The target is a DUF1878 family protein from Halobacillus, and the sequence used here may be just one domain of it. The site is a mostly helical surface, with a largely nonpolar center, acidic residues around its edge and the end of the chain to one side.

Target sequence: MEREDSYKDLHFQVHLLLNVKEMKHYPFTQMVIKHGLTEAEYLETIRLFEELEHTYEQDQEDGLIDHSPLLIHFAGMLCYKMPVEATIMAMYEENIHPSLTDRLLKLIRI

Starting nanobody (VHH): QVQLQESGGGLVQAGGSLRLSCAASERFLGGILDGWFRQGPGKEREFAAAIDVDGGSTYYADSVKGRFTISRDNDKNTVYLQMNSLKPDDTAVYYCAALNIQRLQDSGGVEITFYWGQGTQVTVSS

The two are predicted to dock like this:
């Protein structure tokens, strides 16, 4: 039996734990696990969110009204494993960067 | 299905100018934004510029503001990136991209599609 089989059992056990009632409040975290993001991909995703939140805050301080470029920047830089709309919805439900997330939701609902 | 094709890349000396083009295979009737991204040697891909569907609004990363100008010609289904005052740090593969958002009438939801070009190399020598 190869080492990969024992890691598959651990992966299954982690996923079993994530299906407990309390995890329904963490849809973004579940998405990261279910889509199999590596730690590097996860950290890159977190950095993207932080960069865009900073950009959004700066744009608001500068008086910009049109925030459409946040959406193309988000969509173009988001990890390929993460669908754009589903990720924004998951961020919203998990309350991740809520100011940025609310803006992104409004941009996709036009 | 929409296909994007960049052109206009090449070798240019620092301080020079270059104009990139991104031609779409079909009219961008559903496109909301078009943009340019770039990836330099040993670097992660980064956002450079975007323009909305009617060409009225343009957006730039801080690293290119004042030097790059994005524009579009809807009759030709083409987006341009005029790059002036080029620096060695601008060396990268430049990718055009298009974001399409389609409203689903039956459910009130949306469908988001993101298209990438193949990339064109820009090399800025000192």
């Amino acid at each position: 039996m190869e080492r990969e089989d024992s890691y598959k059992d651990l992966h299954f056990q982690v996923h079993l734990l994530l299906n407990v009632k309390e995890m329904k409040h963490y849809p973004f975290t579940q998405m990261v696990i279910k889509h199999g993001l590596t730690e590097a991909e996860y950290l890159e995703t977190i950095r993207l969110f932080e960069e865009l939140e900073h950009t959004y805050e700066q744009d608001q301080e500068d008086g910009l009204i049109d925030h459409s470029p946040l959406l193309i920047h988000f969509a173009g830089m988001l990890c390929y494993k993460m669908p754009v709309e589903a990720t924004i919805m998951a961020m919203y439900e998990e309350n991740i960067h809520p100011s940025l997330t609310d803006r992104l939701l409004k941009l996709i609902r036009i | 299905q929409v296909q994007l094709q960049e052109s206009g890349g090449g070798l240019v000396q620092a301080g020079g100018s270059l104009r990139l083009s991104c031609a779409a295979s079909e009219r961008f009737l559903g496109g909301i934004l078009d943009g340019w991204f770039r990836q330099g040697p040993g670097k992660e891909r980064e956002f450079a510029a975007a323009i909305d569907v009617d060409g009225g609004s343009t957006y730039y990363a801080d690293s290119v503001k004042g030097r790059f100008t994005i524009s579009r010609d809807n009759d030709k289904n083409t987006v341009y990136l005029q790059m002036n005052s080029l620096k060695p740090d601008d060396t990268a593969v430049y990718y055009c991209a298009a974001l399409n958002i389609q409203r689903l009438q039956d459910s009130g939801g949306v469908e988001i599609t993101f298209y990438w070009g193949q990339g064109t190399q820009v090399t800025v020598s000192s």

Every structure here was predicted, and every gain or loss in binding was calculated from those modelled interfaces rather than measured. Residues are numbered sequentially along each chain, not by an antibody scheme. Each candidate was made from, and compared with, the best design so far, called the parent.

The first candidate carried F114→W in CDR3, where the phenylalanine lay against the target's I72, A75 and G76. It was predicted to bind more weakly. The model could not place it with confidence, so its contacts are unknown, though the larger ring may have been hard to accommodate against the helix.

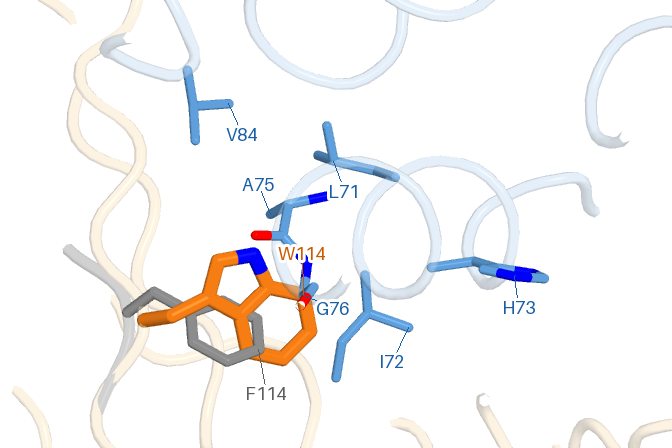
F114→W laid onto the parent's pose near target I72, A75 and G76, with the old side chain gray, the new one orange and target residues blue. Only one of the repeated predictions is pictured each time, with dashes for its possible hydrogen bonds; the text goes by what most predictions agree on, which may be fewer bonds.

In CDR2, Y59→N replaced a tyrosine that hydrogen-bonded to the target's D66 and touched P69. This candidate was a better predicted binder and became the parent. The asparagine kept P69 and hydrogen-bonded to the target's D59 instead. Meanwhile, the nanobody's S57 gained a hydrogen bond to the backbone of target D66, and its F47 reached target M77. The shorter side chain probably let the surrounding surfaces settle together.

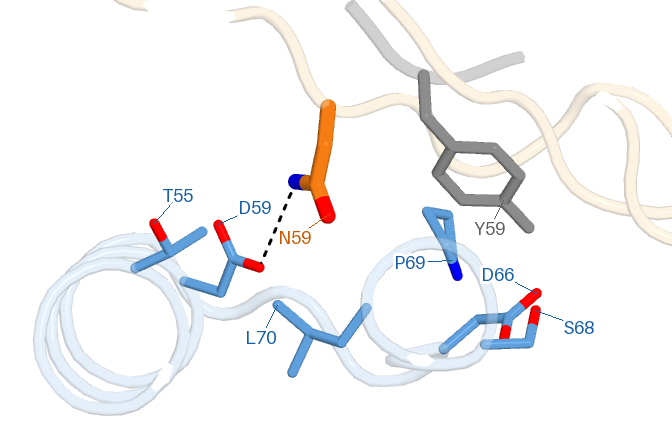
Y59→N with target D59, D66 and P69.

Next came D52→Y in CDR2 together with V110→S in CDR3. The aspartate had touched target P69 and sat near the like charge of D66, while the valine rested on target I108. The pair scored below the parent. Tyrosine touched only S68, and serine traded nonpolar contact with I108 for a hydrogen bond to its backbone. Lost packing at either position could have outweighed the relief of charge repulsion.

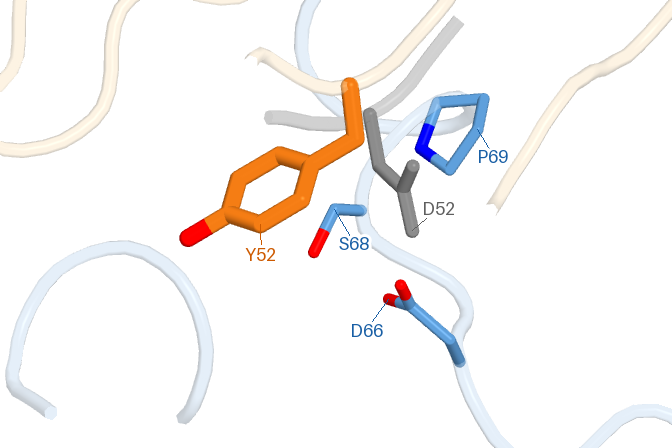
D52→Y with target D66, S68 and P69.

L99→F and R103→F were combined in CDR3. The leucine had nestled against target L71, I72 and A75, and the arginine had touched target I110 and hydrogen-bonded to its backbone. The combination was computed to be highly unfavorable. No reliable binding pose emerged, and this candidate alone could not show which change was responsible.

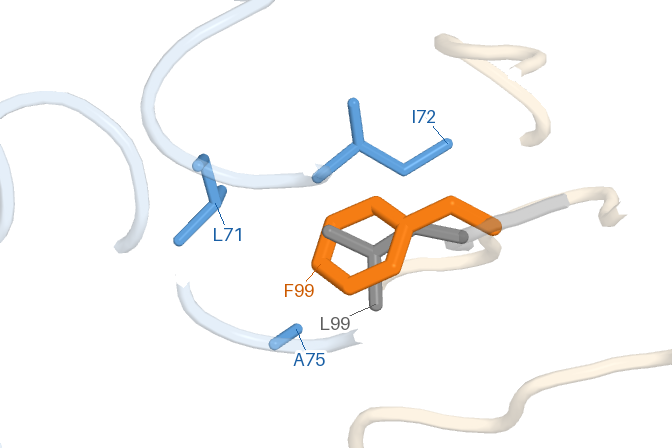
L99→F with target L71, I72 and A75.

F114→Y added a hydroxyl to the ring lying over target I72, A75 and G76. The result was a far poorer predicted binder. Tyrosine retained only the A75 contact. As with tryptophan, the ring may have been too large, and a hydroxyl is also costly to bury without a partner.

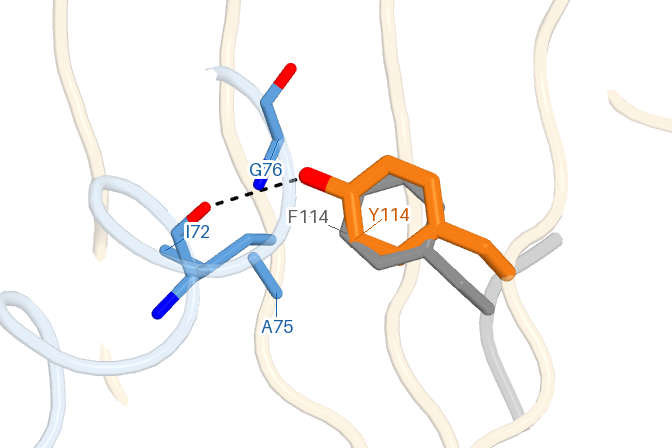
F114→Y with target I72, A75 and G76.

R103→F was then tried alone, removing the arginine that hydrogen-bonded to the backbone of target I110. Predicted binding was about the same, and the parent stayed. The ring spread across target I108, R109 and I110, perhaps making up for the lost bond. This pointed to L99→F as the likelier problem in the earlier pair.

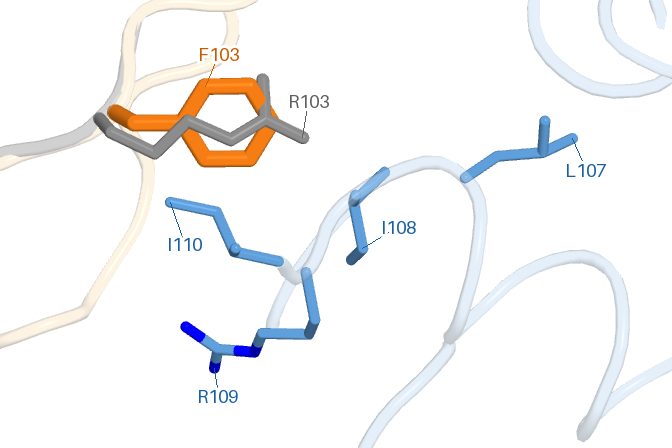
R103→F with target I108, R109 and I110.

L99→E put an acid in place of the leucine contacting target L71, I72 and A75. It was predicted to bind more weakly. Glutamate kept L71 and I72 and made a hydrogen bond to the I72 backbone, but lost A75. The nanobody's I112 also shifted from target I108 to V84. The new bond probably could not repay the cost of putting a charge in such greasy surroundings.

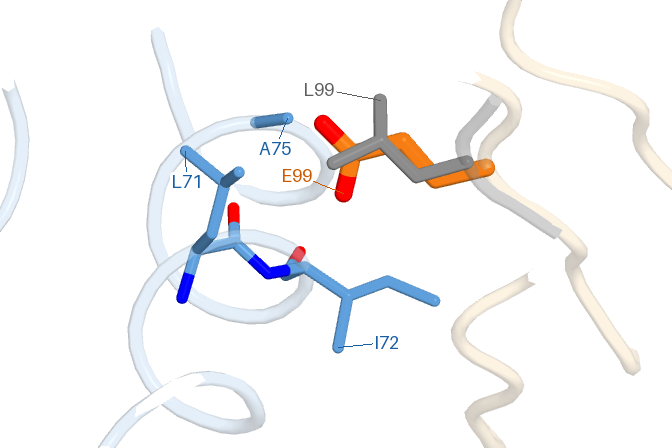
L99→E with target L71, I72 and A75.

With F114→I, the ring over target I72, A75 and G76 gave way to a branched aliphatic side chain. This change was computed to be favorable and was carried forward. Isoleucine touched only A75, but the nanobody's I112 gained target V84. Tyrosine had also kept only A75, so the difference likely lay in size and polarity, with the compact isoleucine letting CDR3 sit more comfortably.

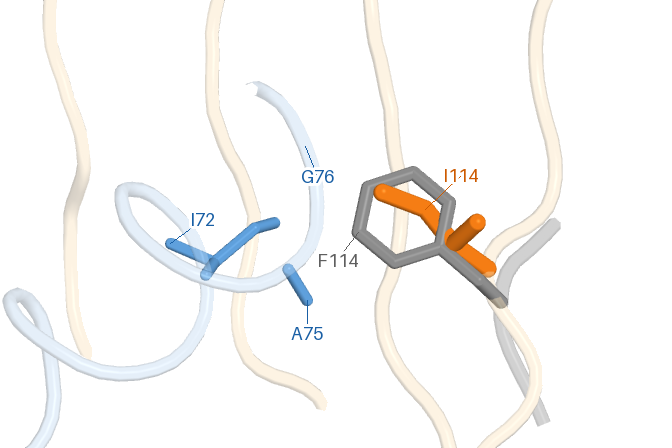
F114→I with target I72, A75 and G76.

R103→I replaced an arginine that, in this parent, hydrogen-bonded to the backbone of target R109. The candidate scored level with the parent and was not kept. Isoleucine merely grazed target I110, which suggested that the arginine's bond contributed little overall.

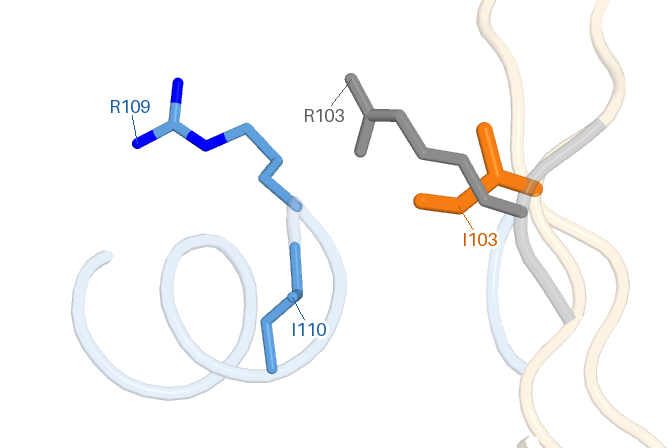
R103→I with target R109 and I110.

The following candidate paired G35→L in CDR1 with D52→T. The glycine had only brushed target I72, and the aspartate still sat near target D66. It scored far below the parent, and its position on the target was uncertain. Leucine might have crowded a space that only glycine fitted, but the two changes were not separated.

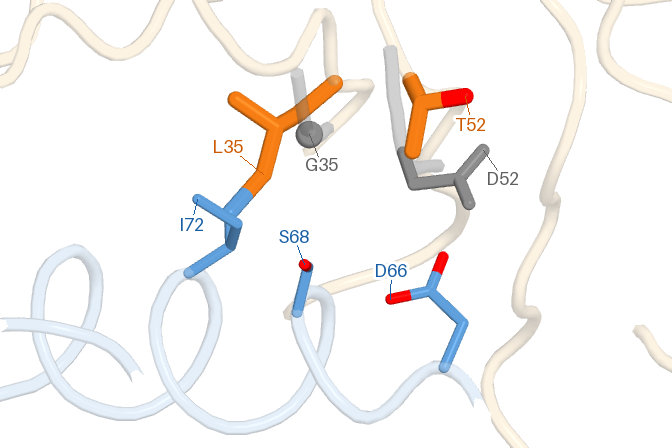
G35→L and D52→T with target D66, S68 and I72.

A97→M lengthened a residue at the base of CDR3 that had made only faint contact with target I72. The change was computed to be neutral and was left behind. Methionine reached I72, as did the nanobody's A50, but L99 lost I72 and the nanobody's I101 lost target L71. Packing seemed to have been redistributed with no net gain.

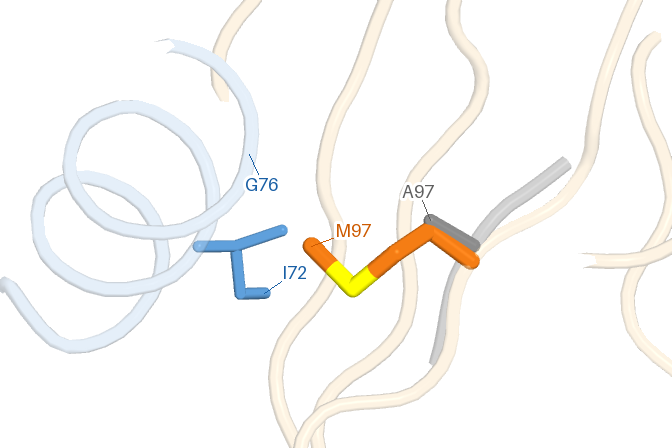
A97→M with target I72 and G76.

A97→Y put an aromatic ring at that same spot on the fringe of target I72. This candidate was predicted to bind much more weakly. The model found no dependable arrangement for the complex. A space that tolerated flexible methionine may have been too tight for a rigid ring.

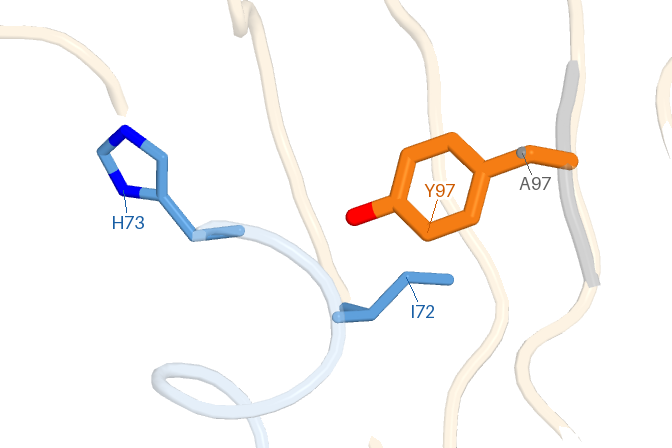
A97→Y laid onto the parent's pose, with target I72 and H73.

In CDR2, A50→Y enlarged an alanine resting against target P69. It made a much poorer predicted binder. Tyrosine touched S68, P69 and I72 and hydrogen-bonded to D66, yet the nanobody's F47 lost target M77, and S57 exchanged its packing and backbone bond at D66 for a different hydrogen bond to that residue. The ring apparently won its contacts by disturbing its neighbors.

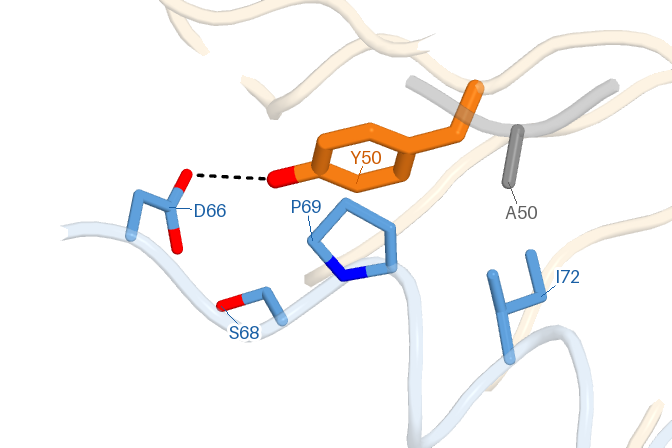
A50→Y with target D66, S68, P69 and I72.

L33→I in CDR1 and I112→L in CDR3 each swapped a side chain for its isomer. L33 had contacted target S68, L71 and I72, and I112 had contacted target V84 and I108. The candidate scored above the parent and took its place. Both new residues kept the same partners, so the contacts did not explain the gain. A subtly better fit at either position was possible.

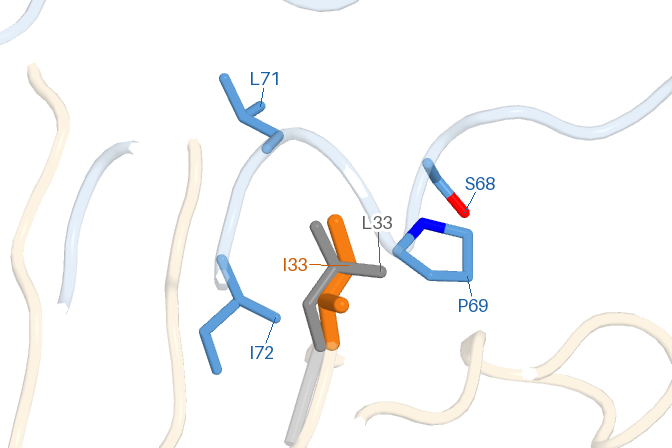
L33→I with target S68, L71 and I72.

I33→Y then replaced that new isoleucine beside target S68, L71 and I72. The change was computed to be strongly unfavorable. Tyrosine lost L71, although the nanobody's V110 picked up target E85. A broad ring with a polar tip probably fitted this patch less well than leucine or isoleucine.

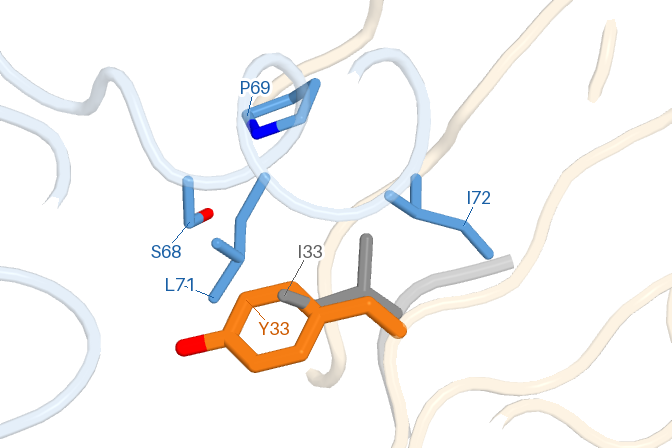
I33→Y with target S68, L71 and I72.

S57→P altered the CDR2 serine that touched target D66 and P69 and hydrogen-bonded to the D66 backbone. The candidate was a poorer predicted binder. Proline stayed against both residues, but the hydrogen bond vanished. Having neither a hydroxyl nor a backbone NH, proline cannot donate one, and it may also have strained the loop.

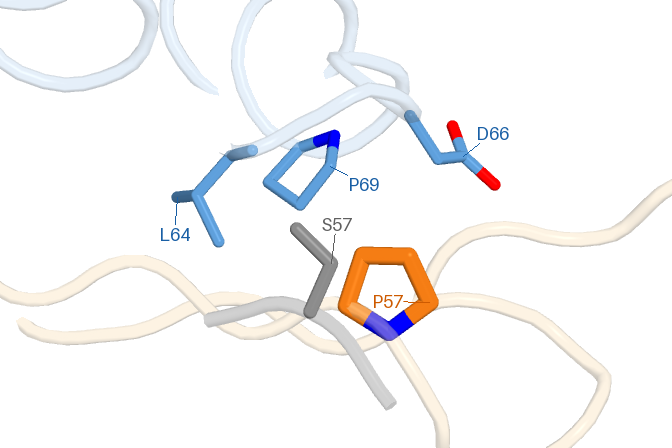
S57→P with target D66 and P69.

D34→N removed a charge from a CDR1 residue that scarcely reached target I72. Predicted binding was essentially unchanged, and the parent was retained. Asparagine was just as peripheral, and the nanobody's L99 lost target A75. Charge here seemed to matter little.

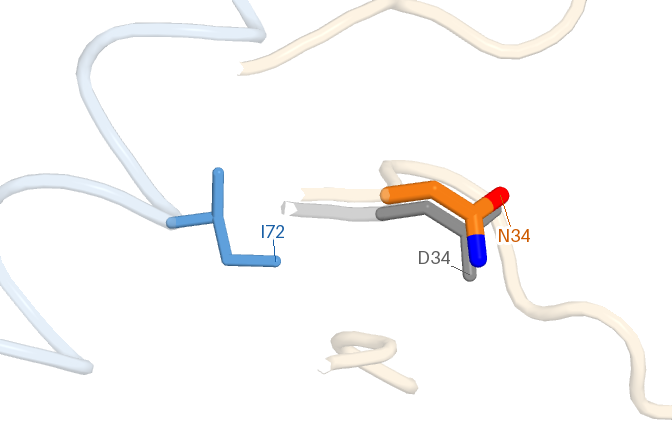
D34→N with target I72.

D52→N was combined with V110→T. The aspartate had lain against target P69 and the similarly charged D66, and the valine against target I108. This candidate was predicted to bind more tightly and became the parent. Asparagine kept its packing and turned the repulsion into a hydrogen bond with D66. Threonine bonded to the I108 backbone while preserving the contact that serine had lost, though the nanobody's I33 let go of target L71. Both changes plausibly helped by adding polar interactions without altering shape much, but neither was tested alone.

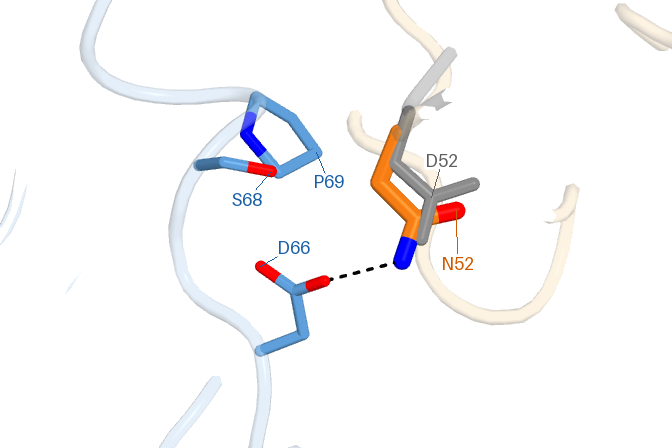
D52→N with target D66, S68 and P69.

That candidate was the best overall, carrying L33→I, D52→N, Y59→N, V110→T, I112→L and F114→I. It scored far above the starting nanobody, and its interface was predicted with confidence.

Final sequence: QVQLQESGGGLVQAGGSLRLSCAASERFLGGIIDGWFRQGPGKEREFAAAINVDGGSTNYADSVKGRFTISRDNDKNTVYLQMNSLKPDDTAVYYCAALNIQRLQDSGGTELTIYWGQGTQVTVSS

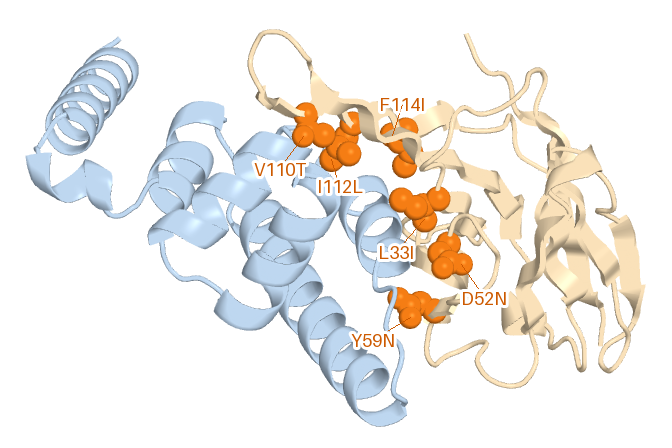
The whole final complex, with the target pale blue, the nanobody pale orange and side chains that differ from the start as orange spheres.

For this target, the predictions favor covering the central helix, from S68 to M77, with modestly sized aliphatic side chains: the nanobody's I33, L99 and I114. Framework F37, F47 and W116 also lay along that helix, though they were never varied. Toward target V84 and I108, the favored design used nonpolar L112, with T110 offering both packing and a backbone hydrogen bond. At the acidic edge formed by target D59 and D66, the predictions favor small, neutral hydrogen-bond donors: N52, S57 and N59. Nanobody positions 34 and 103 tolerated the changes tried there alone.

The predictions argue against tyrosine at nanobody positions 33, 50, 97 and 114, tryptophan at 114 and proline at 57. They also disfavor an acid, and probably phenylalanine, at 99, and hint that a negative charge beside target D66 is best avoided. Overall, they favor a close fit that leaves neighboring contacts intact over added bulk.